# Reading a minibinder interface, one side chain at a time

The target is a YuzB family protein from Aquibacillus.

Target sequence: MGILSKLLGKNGPKKIECCETNLMMFYSDEDLDNFEDFADEHGLEIKEMECLDNCEECPLSPYAVFDKQKIFADSPEEVLTKIKDIITKEQTT

Starting minibinder: SPRRARIKRQKRAIRRFLREHYERGAARILEMARREGLSPGQTEAGLSALARIFSAILHAMLAMVQ

Predicted starting complex, target first:
């Protein structure tokens, strides 16, 4: 499934998925602006989702899902830094 | 677009409003838990329930932003 999809180019642009409740609890307007600016720079889509199947963990710390990876941190700034690191690592591979 | 800017503004206002009231409720739960000697598990359950209630309110309010 995944191999065939990649060969056919069906994956579309990469996404940063954010839980609406997590955004409410941990993200300031500045954090959201920074995420939007980063996504625009790299051609990423930001999707705000009602639920990412982490409702028990959702109120515990800021997070986002990028490239099917759950990324938790102590702040939204650190979440974004971790996403930047993932992108940088993939560009050098 | 003026419409997208309004939607963004309204969603942010809803999140700020609910976050403020969630934080107040969480603080009251922690104060009561300390006063009454609730276990860490009881306290965590109460805070988790509060978060789920506020999540439900959030999603209902965000669905009304058009």
């Amino acid at each position: 499934m995944g191999i065939l999809s990649k060969l056919l180019g069906k994956n579309g642009p990469k996404k940063i998925e954010c839980c609406e409740t997590n955004l409410m609890m941990f993200y300031s307007d500045e954090d959201l602006d920074n995420f939007e600016d980063f996504a625009d720079e790299h051609g990423l889509e930001i999707k705000e989702m009602e639920c990412l199947d982490n409702c028990e963990e959702c109120p515990l710390s800021p997070y986002a899902v990028f490239d099917k990876q759950k990324i938790f941190a102590d702040s939204p700034e650190e979440v974004l830094t971790k996403i930047k690191d993932i992108i940088t690592k993939e560009q050098t591979t | 677009s003026p419409r997208r800017a309004r939607i963004k503004r309204q969603k942010r206002a809803i999140r700020r409003f609910l976050r403020e009231h969630y934080e107040r409720g969480a603080a009251r739960i922690l104060e009561m838990a300390r006063r009454e000697g609730l276990s860490p598990g009881q306290t965590e359950a109460g805070l988790s329930a509060l978060a789920r209630i506020f999540s439900a309110i959030l999603h209902a309010m965000l669905a009304m932003v058009q």

Every structure and effect described here is a computational prediction, and no binding was measured.

## Around target M24 and T21

Round 1 makes L18K in binder helix 1, which is predicted to destabilize the complex severely. L18 rests against target M24, whereas the lysine variant cannot be reliably placed on the target. A charge is probably a poor neighbour for this nonpolar methionine. The starting design remains the parent, the best design so far, on which the next round builds.

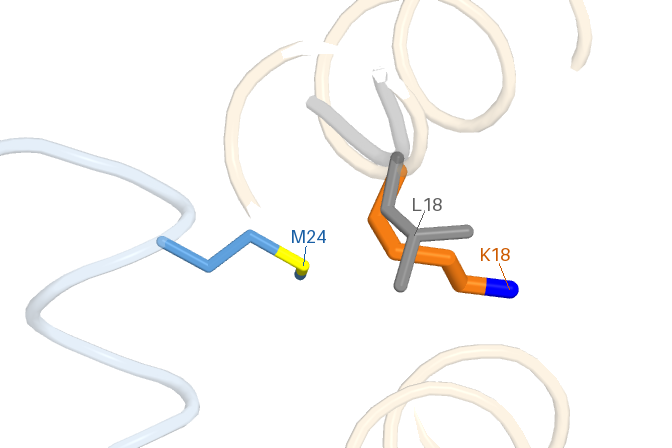
L18K beside target M24, overlaid on the parent's pose, with the old side chain gray, the new one orange and the target blue. These views use one predicted model apiece and draw its polar contacts as dashes; a bond that most other predictions lack is treated as absent in the text.

In round 2, R15F+L58M is predicted to impair binding greatly. Binder R15, in helix 1, forms a salt bridge with target E20 and lies against target L23 and M24. Binder L58, in helix 2, touches target E20, T21 and M24. The variant has no dependable pose. Phenylalanine cannot form a salt bridge, and methionine is more flexible than leucine, so either could be responsible.

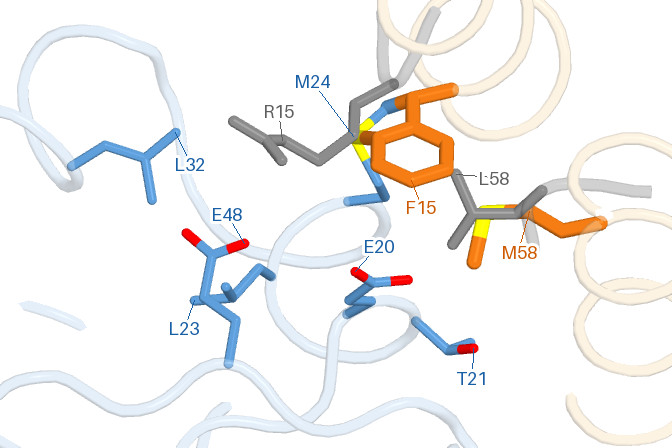
R15F+L58M among target E20, T21, L23 and M24.

Round 3, Q10E+H59N, is predicted to stabilize the complex and becomes the parent. Binder position 10 makes no lasting target contact before or after. In helix 2, H59 hydrogen-bonds to target T21 and the backbone of target E50, while the smaller N59 only grazes target E20, E50 and C51. These sparser contacts do not explain the gain, and neither substitution can be credited alone.

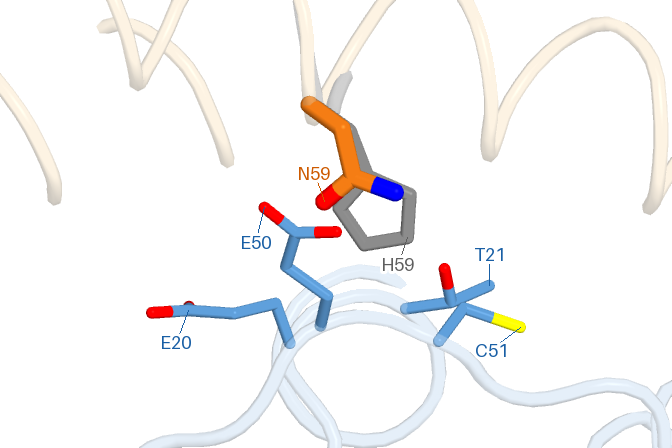
H59N near target E20, T21, E50 and C51.

## The acidic residues and their nonpolar neighbours

With R15L+R16Q, round 4 is predicted to destabilize the complex sharply. In the parent, R15 pairs with target E20 and E48, and R16 with target D29. With both helix 1 positions neutral, the binder's placement is uncertain. This acidic surface seems to call for positive partners, although the share of each arginine is unknown.

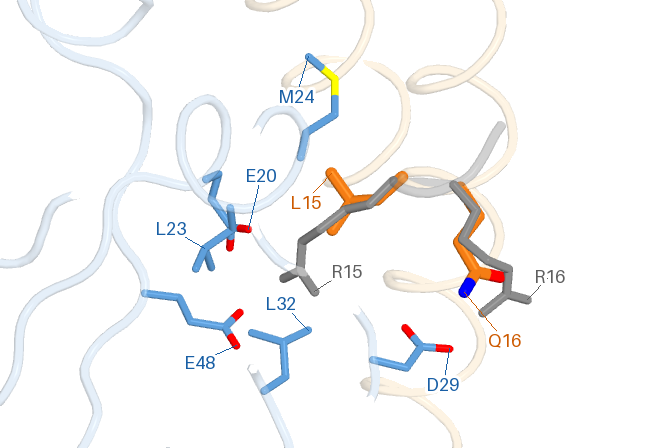
R15L+R16Q on the parent's pose, with target E20, M24, D29 and E48.

Round 5 brings R12M+F54Y and is predicted to impair binding severely. Binder R12, in helix 1, lies against target L32 and forms salt bridges with target D33 and E36. Binder F54, in helix 2, just brushes target M24. No convincing pose emerges for the variant. Methionine cannot pair with carboxylates, but the added tyrosine hydroxyl may also contribute.

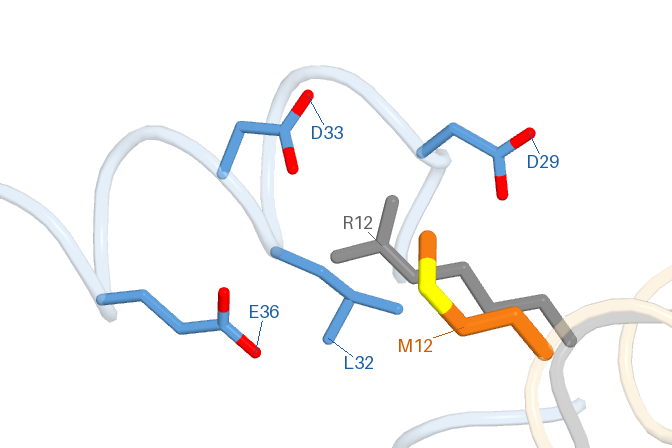
R12M facing target D29, L32, D33 and E36.

L58K, in round 6, is predicted to destabilize the complex greatly. The leucine fits against target E20, T21 and M24, and with lysine there the binder finds no settled position. Although a glutamate is close by, the site appears to need nonpolar packing more than another charge.

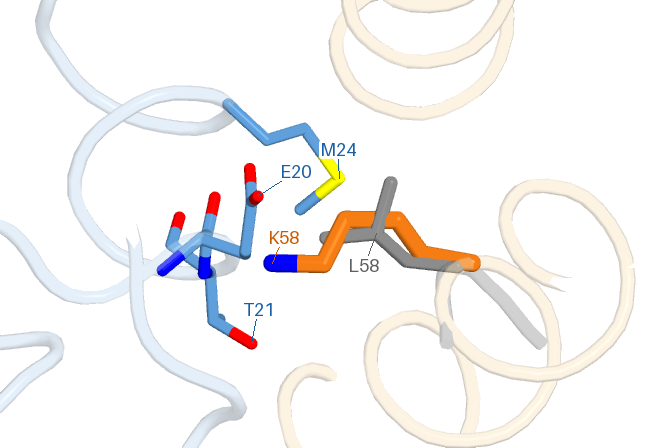
L58K on the parent's pose, with target E20, T21 and M24.

Round 7 tests R12H, which is predicted to impair binding strongly. The arginine's contacts with target L32, D33 and E36 give way to an uncertain pose. Histidine is shorter and mostly uncharged at neutral pH, so it is probably a poor partner for those acids. Unlike round 5, this result belongs to binder position 12 alone.

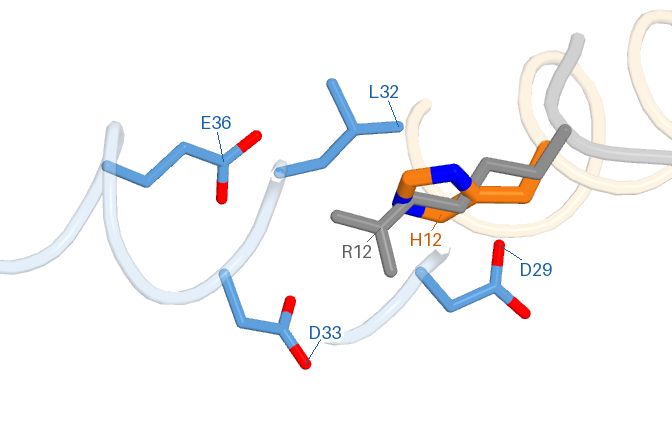
R12H beside target D29, L32, D33 and E36.

## The methionine pair, target M24 and M25

Round 8 applies E20A+Y22M to the binder and is predicted to improve binding, so both substitutions are carried forward. Binder E20, distinct from target E20, has no persistent target contact, and neither does the alanine. Nearby in helix 1, Y22 touches target M25, whereas M22 reaches both M24 and M25. A flexible nonpolar chain may fit this pair better. Alanine may also help, by favoring the helix or removing a negative charge from a binder that faces an acidic target.

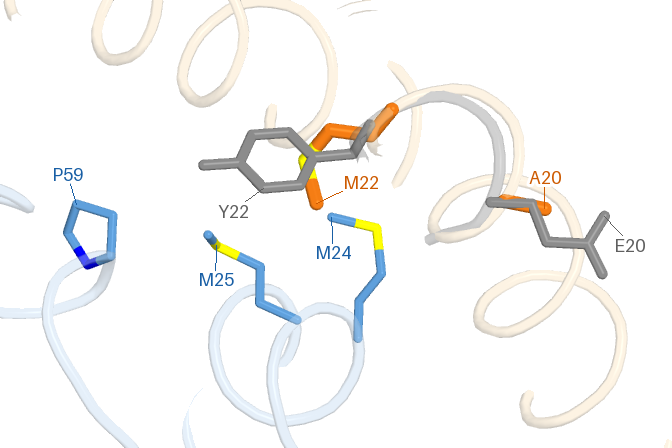
Binder E20A+Y22M, with target M24, M25 and P59.

In round 9, R19I is predicted to destabilize the complex markedly. R19, in helix 1, lies along target M24 and M25 and hydrogen-bonds to the M25 backbone. The isoleucine variant cannot be positioned with confidence. Hydrophobicity alone seems insufficient here: isoleucine lacks arginine's reach and has no side-chain hydrogen-bond donor.

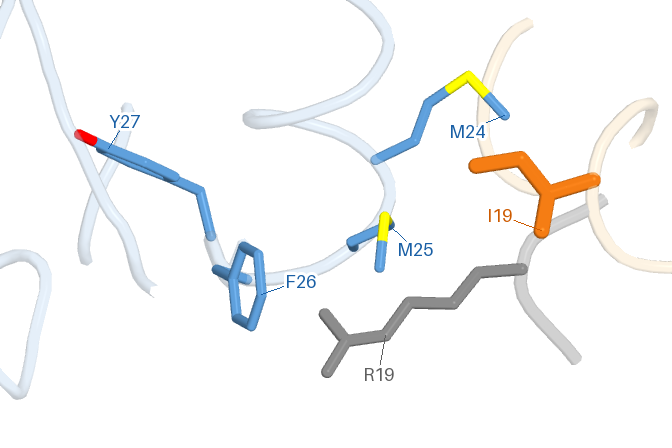
R19I next to target M24, M25, F26 and Y27.

Round 10 combines K11R+R19T and is predicted to impair binding severely. K11, in helix 1, forms salt bridges with target E20 and E48 in the parent, while the variant has no trustworthy pose. Arginine preserves that charge, so the short threonine at binder position 19 is the likelier cause, though K11R is not tested separately.

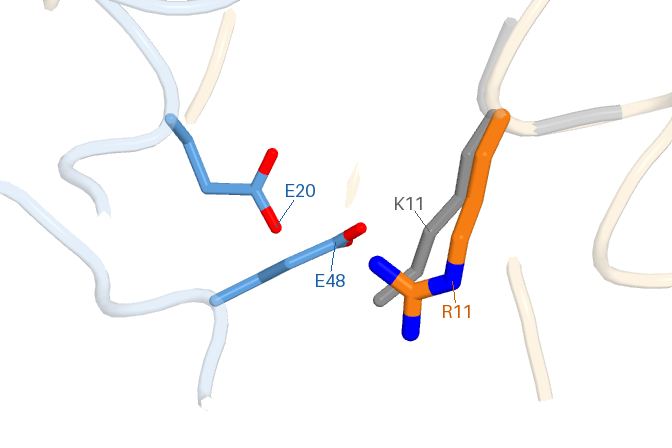
K11R on the parent's pose, with target E20 and E48.

L18A+R19M follows in round 11 and is predicted to destabilize the complex greatly. Both original residues touch target M24, and without them no reliable arrangement appears. Alanine offers less packing surface, and methionine's side chain cannot donate a hydrogen bond to the target M25 backbone. Either loss could matter.

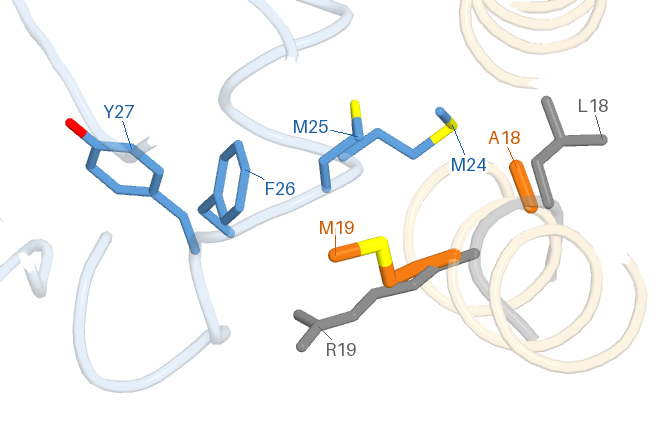
L18A+R19M on the parent's pose, near target M24, M25, F26 and Y27.

The round 12 pair, R15L+R19M, is predicted to impair binding sharply. The two arginines supply salt bridges to target E20 and E48 and the hydrogen bond to target M25, and the variant's placement is unresolved. Both also touch target M24, which illustrates how arginine can serve twice, packing along its length and making polar bonds at its tip. Nonpolar replacements can presumably do only the first job.

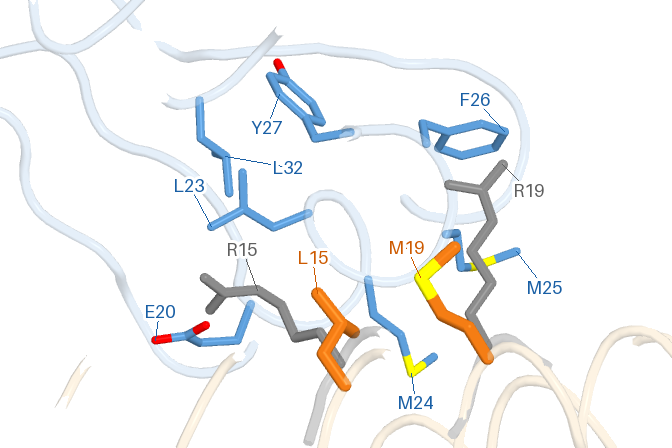
R15L+R19M on the parent's pose, with target E20, L23, M24 and M25.

## From the acidic helix to the loops at target E50 and L60

Round 13, R12A+L62I, is predicted to destabilize the complex. A12 loses the arginine's contacts with target L32, D33 and E36, while I62 in helix 2 touches target E20 as leucine does. This points toward position 12 without isolating it. The penalty is milder than for R12H, so lost salt bridges are probably only part of the explanation for round 7.

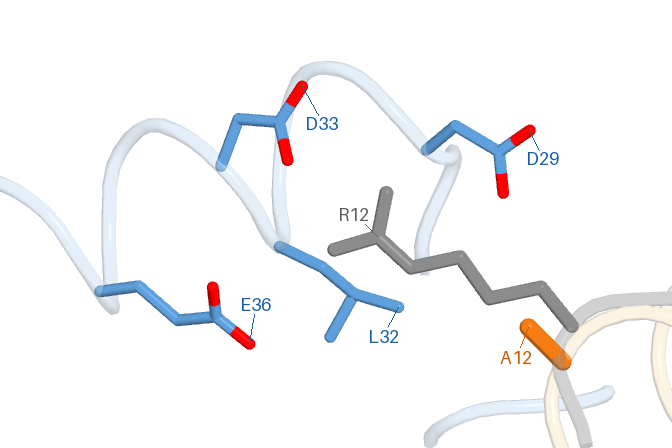
R12A opposite target D29, L32, D33 and E36.

In round 14, R19W+N59K is predicted to impair binding greatly. The parent's R19 engages target M24 and M25, and its N59 now rests against target E50. The variant yields no credible pose. A bulky tryptophan may fit poorly, and every variant lacking R19 fares badly, but the lysine could share responsibility.

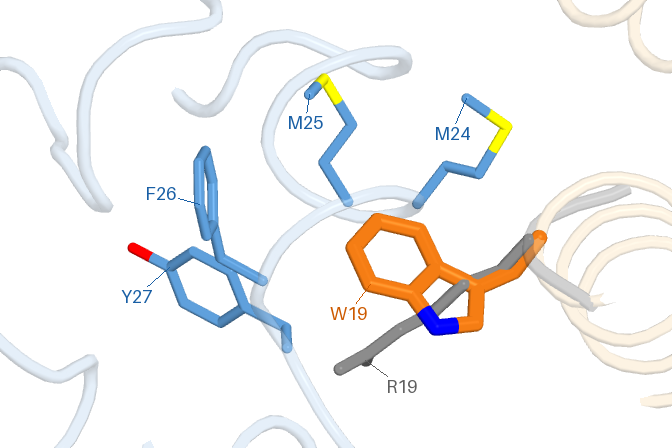
R19W on the parent's pose, beside target M24, M25, F26 and Y27.

Round 15 makes S48R in helix 2, which is predicted to stabilize the complex and gives the new parent. The serine has no regular contact with the target, whereas arginine reaches target L60 in a loop. No salt bridge is seen for R48, so the benefit plausibly comes from a longer side chain extending the packed surface.

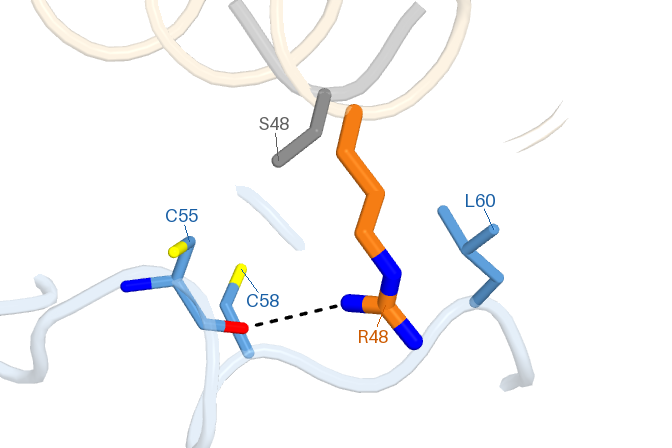
S48R with target C55, C58 and L60.

E44R+N59F, in round 16, is predicted to destabilize the complex severely. Binder position 44, in helix 2, makes no sustained target contact with either residue. F59 touches target E50 as asparagine does, but binder L58 loses its contact with target T21. The large ring may disturb neighbouring packing, although the charge reversal at position 44 cannot be excluded.

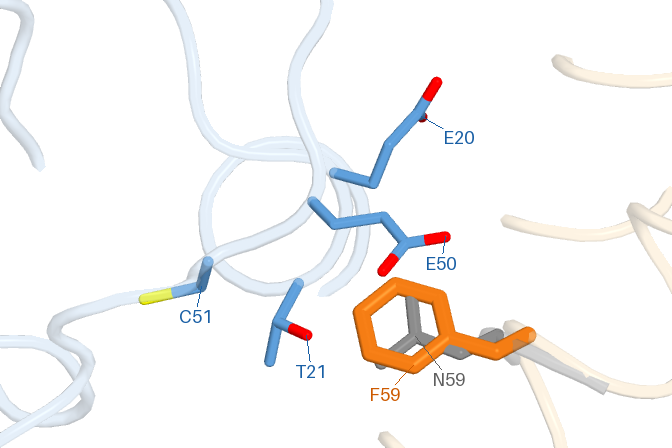
N59F near target E20, T21, E50 and C51.

Round 17 tests N59R, which is predicted to impair binding. Arginine keeps the contact with target E50 and adds a salt bridge to it, yet binder K11 loses its salt bridge to target E48. Accommodating the longer chain may shift the binder, so a new ion pair has to be weighed against changes elsewhere.

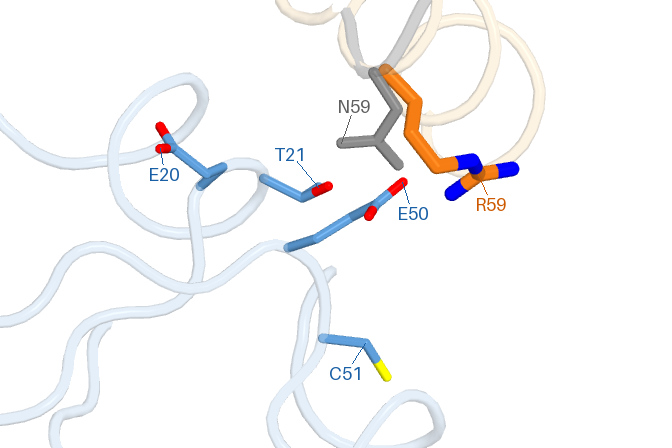
N59R near target E20, T21, E50 and C51.

## The whole interface

The best design is that of round 15, carrying Q10E+E20A+Y22M+S48R+H59N. Together these substitutions are predicted to improve binding greatly over the start, and the interface is modelled with confidence.

Final minibinder: SPRRARIKREKRAIRRFLRAHMERGAARILEMARREGLSPGQTEAGLRALARIFSAILNAMLAMVQ

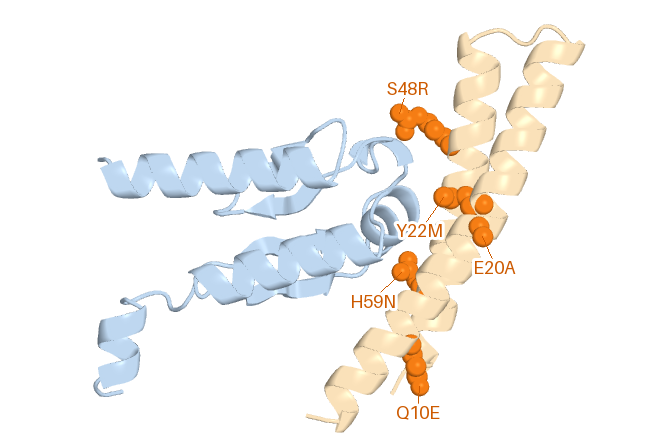
The final complex, with the target pale blue, the binder pale orange and the side chains that differ from the start as orange spheres.

The predictions favor a binder that covers target M24 and M25 with nonpolar side chains and meets the nearby acids with long, positive ones. Binder L18 and L58 supply packing against M24, and neither position tolerates lysine. Binder M22 spans both methionines, though its benefit is seen only alongside E20A. Binder R19 also lies against the pair, and no replacement tried matches it.

Along helix 1, the favored design pairs K8 with target E36, R12 with target D33 and E36, K11 and R15 with target E20 and E48, and R16 with target D29. The evidence is most direct for R12. R15 and R16 are changed only in pairs, and K8 is untested.

On helix 2, the predictions favor arginine at position 48 to reach target L60, and a compact asparagine at 59 beside target E50. Binder S55 retains its hydrogen bond to target T21, and binder L62 its contact with target E20. The predictions argue against putting charge at binder positions 18 and 58, trading the interface arginines for neutral residues, and placing large side chains at position 59.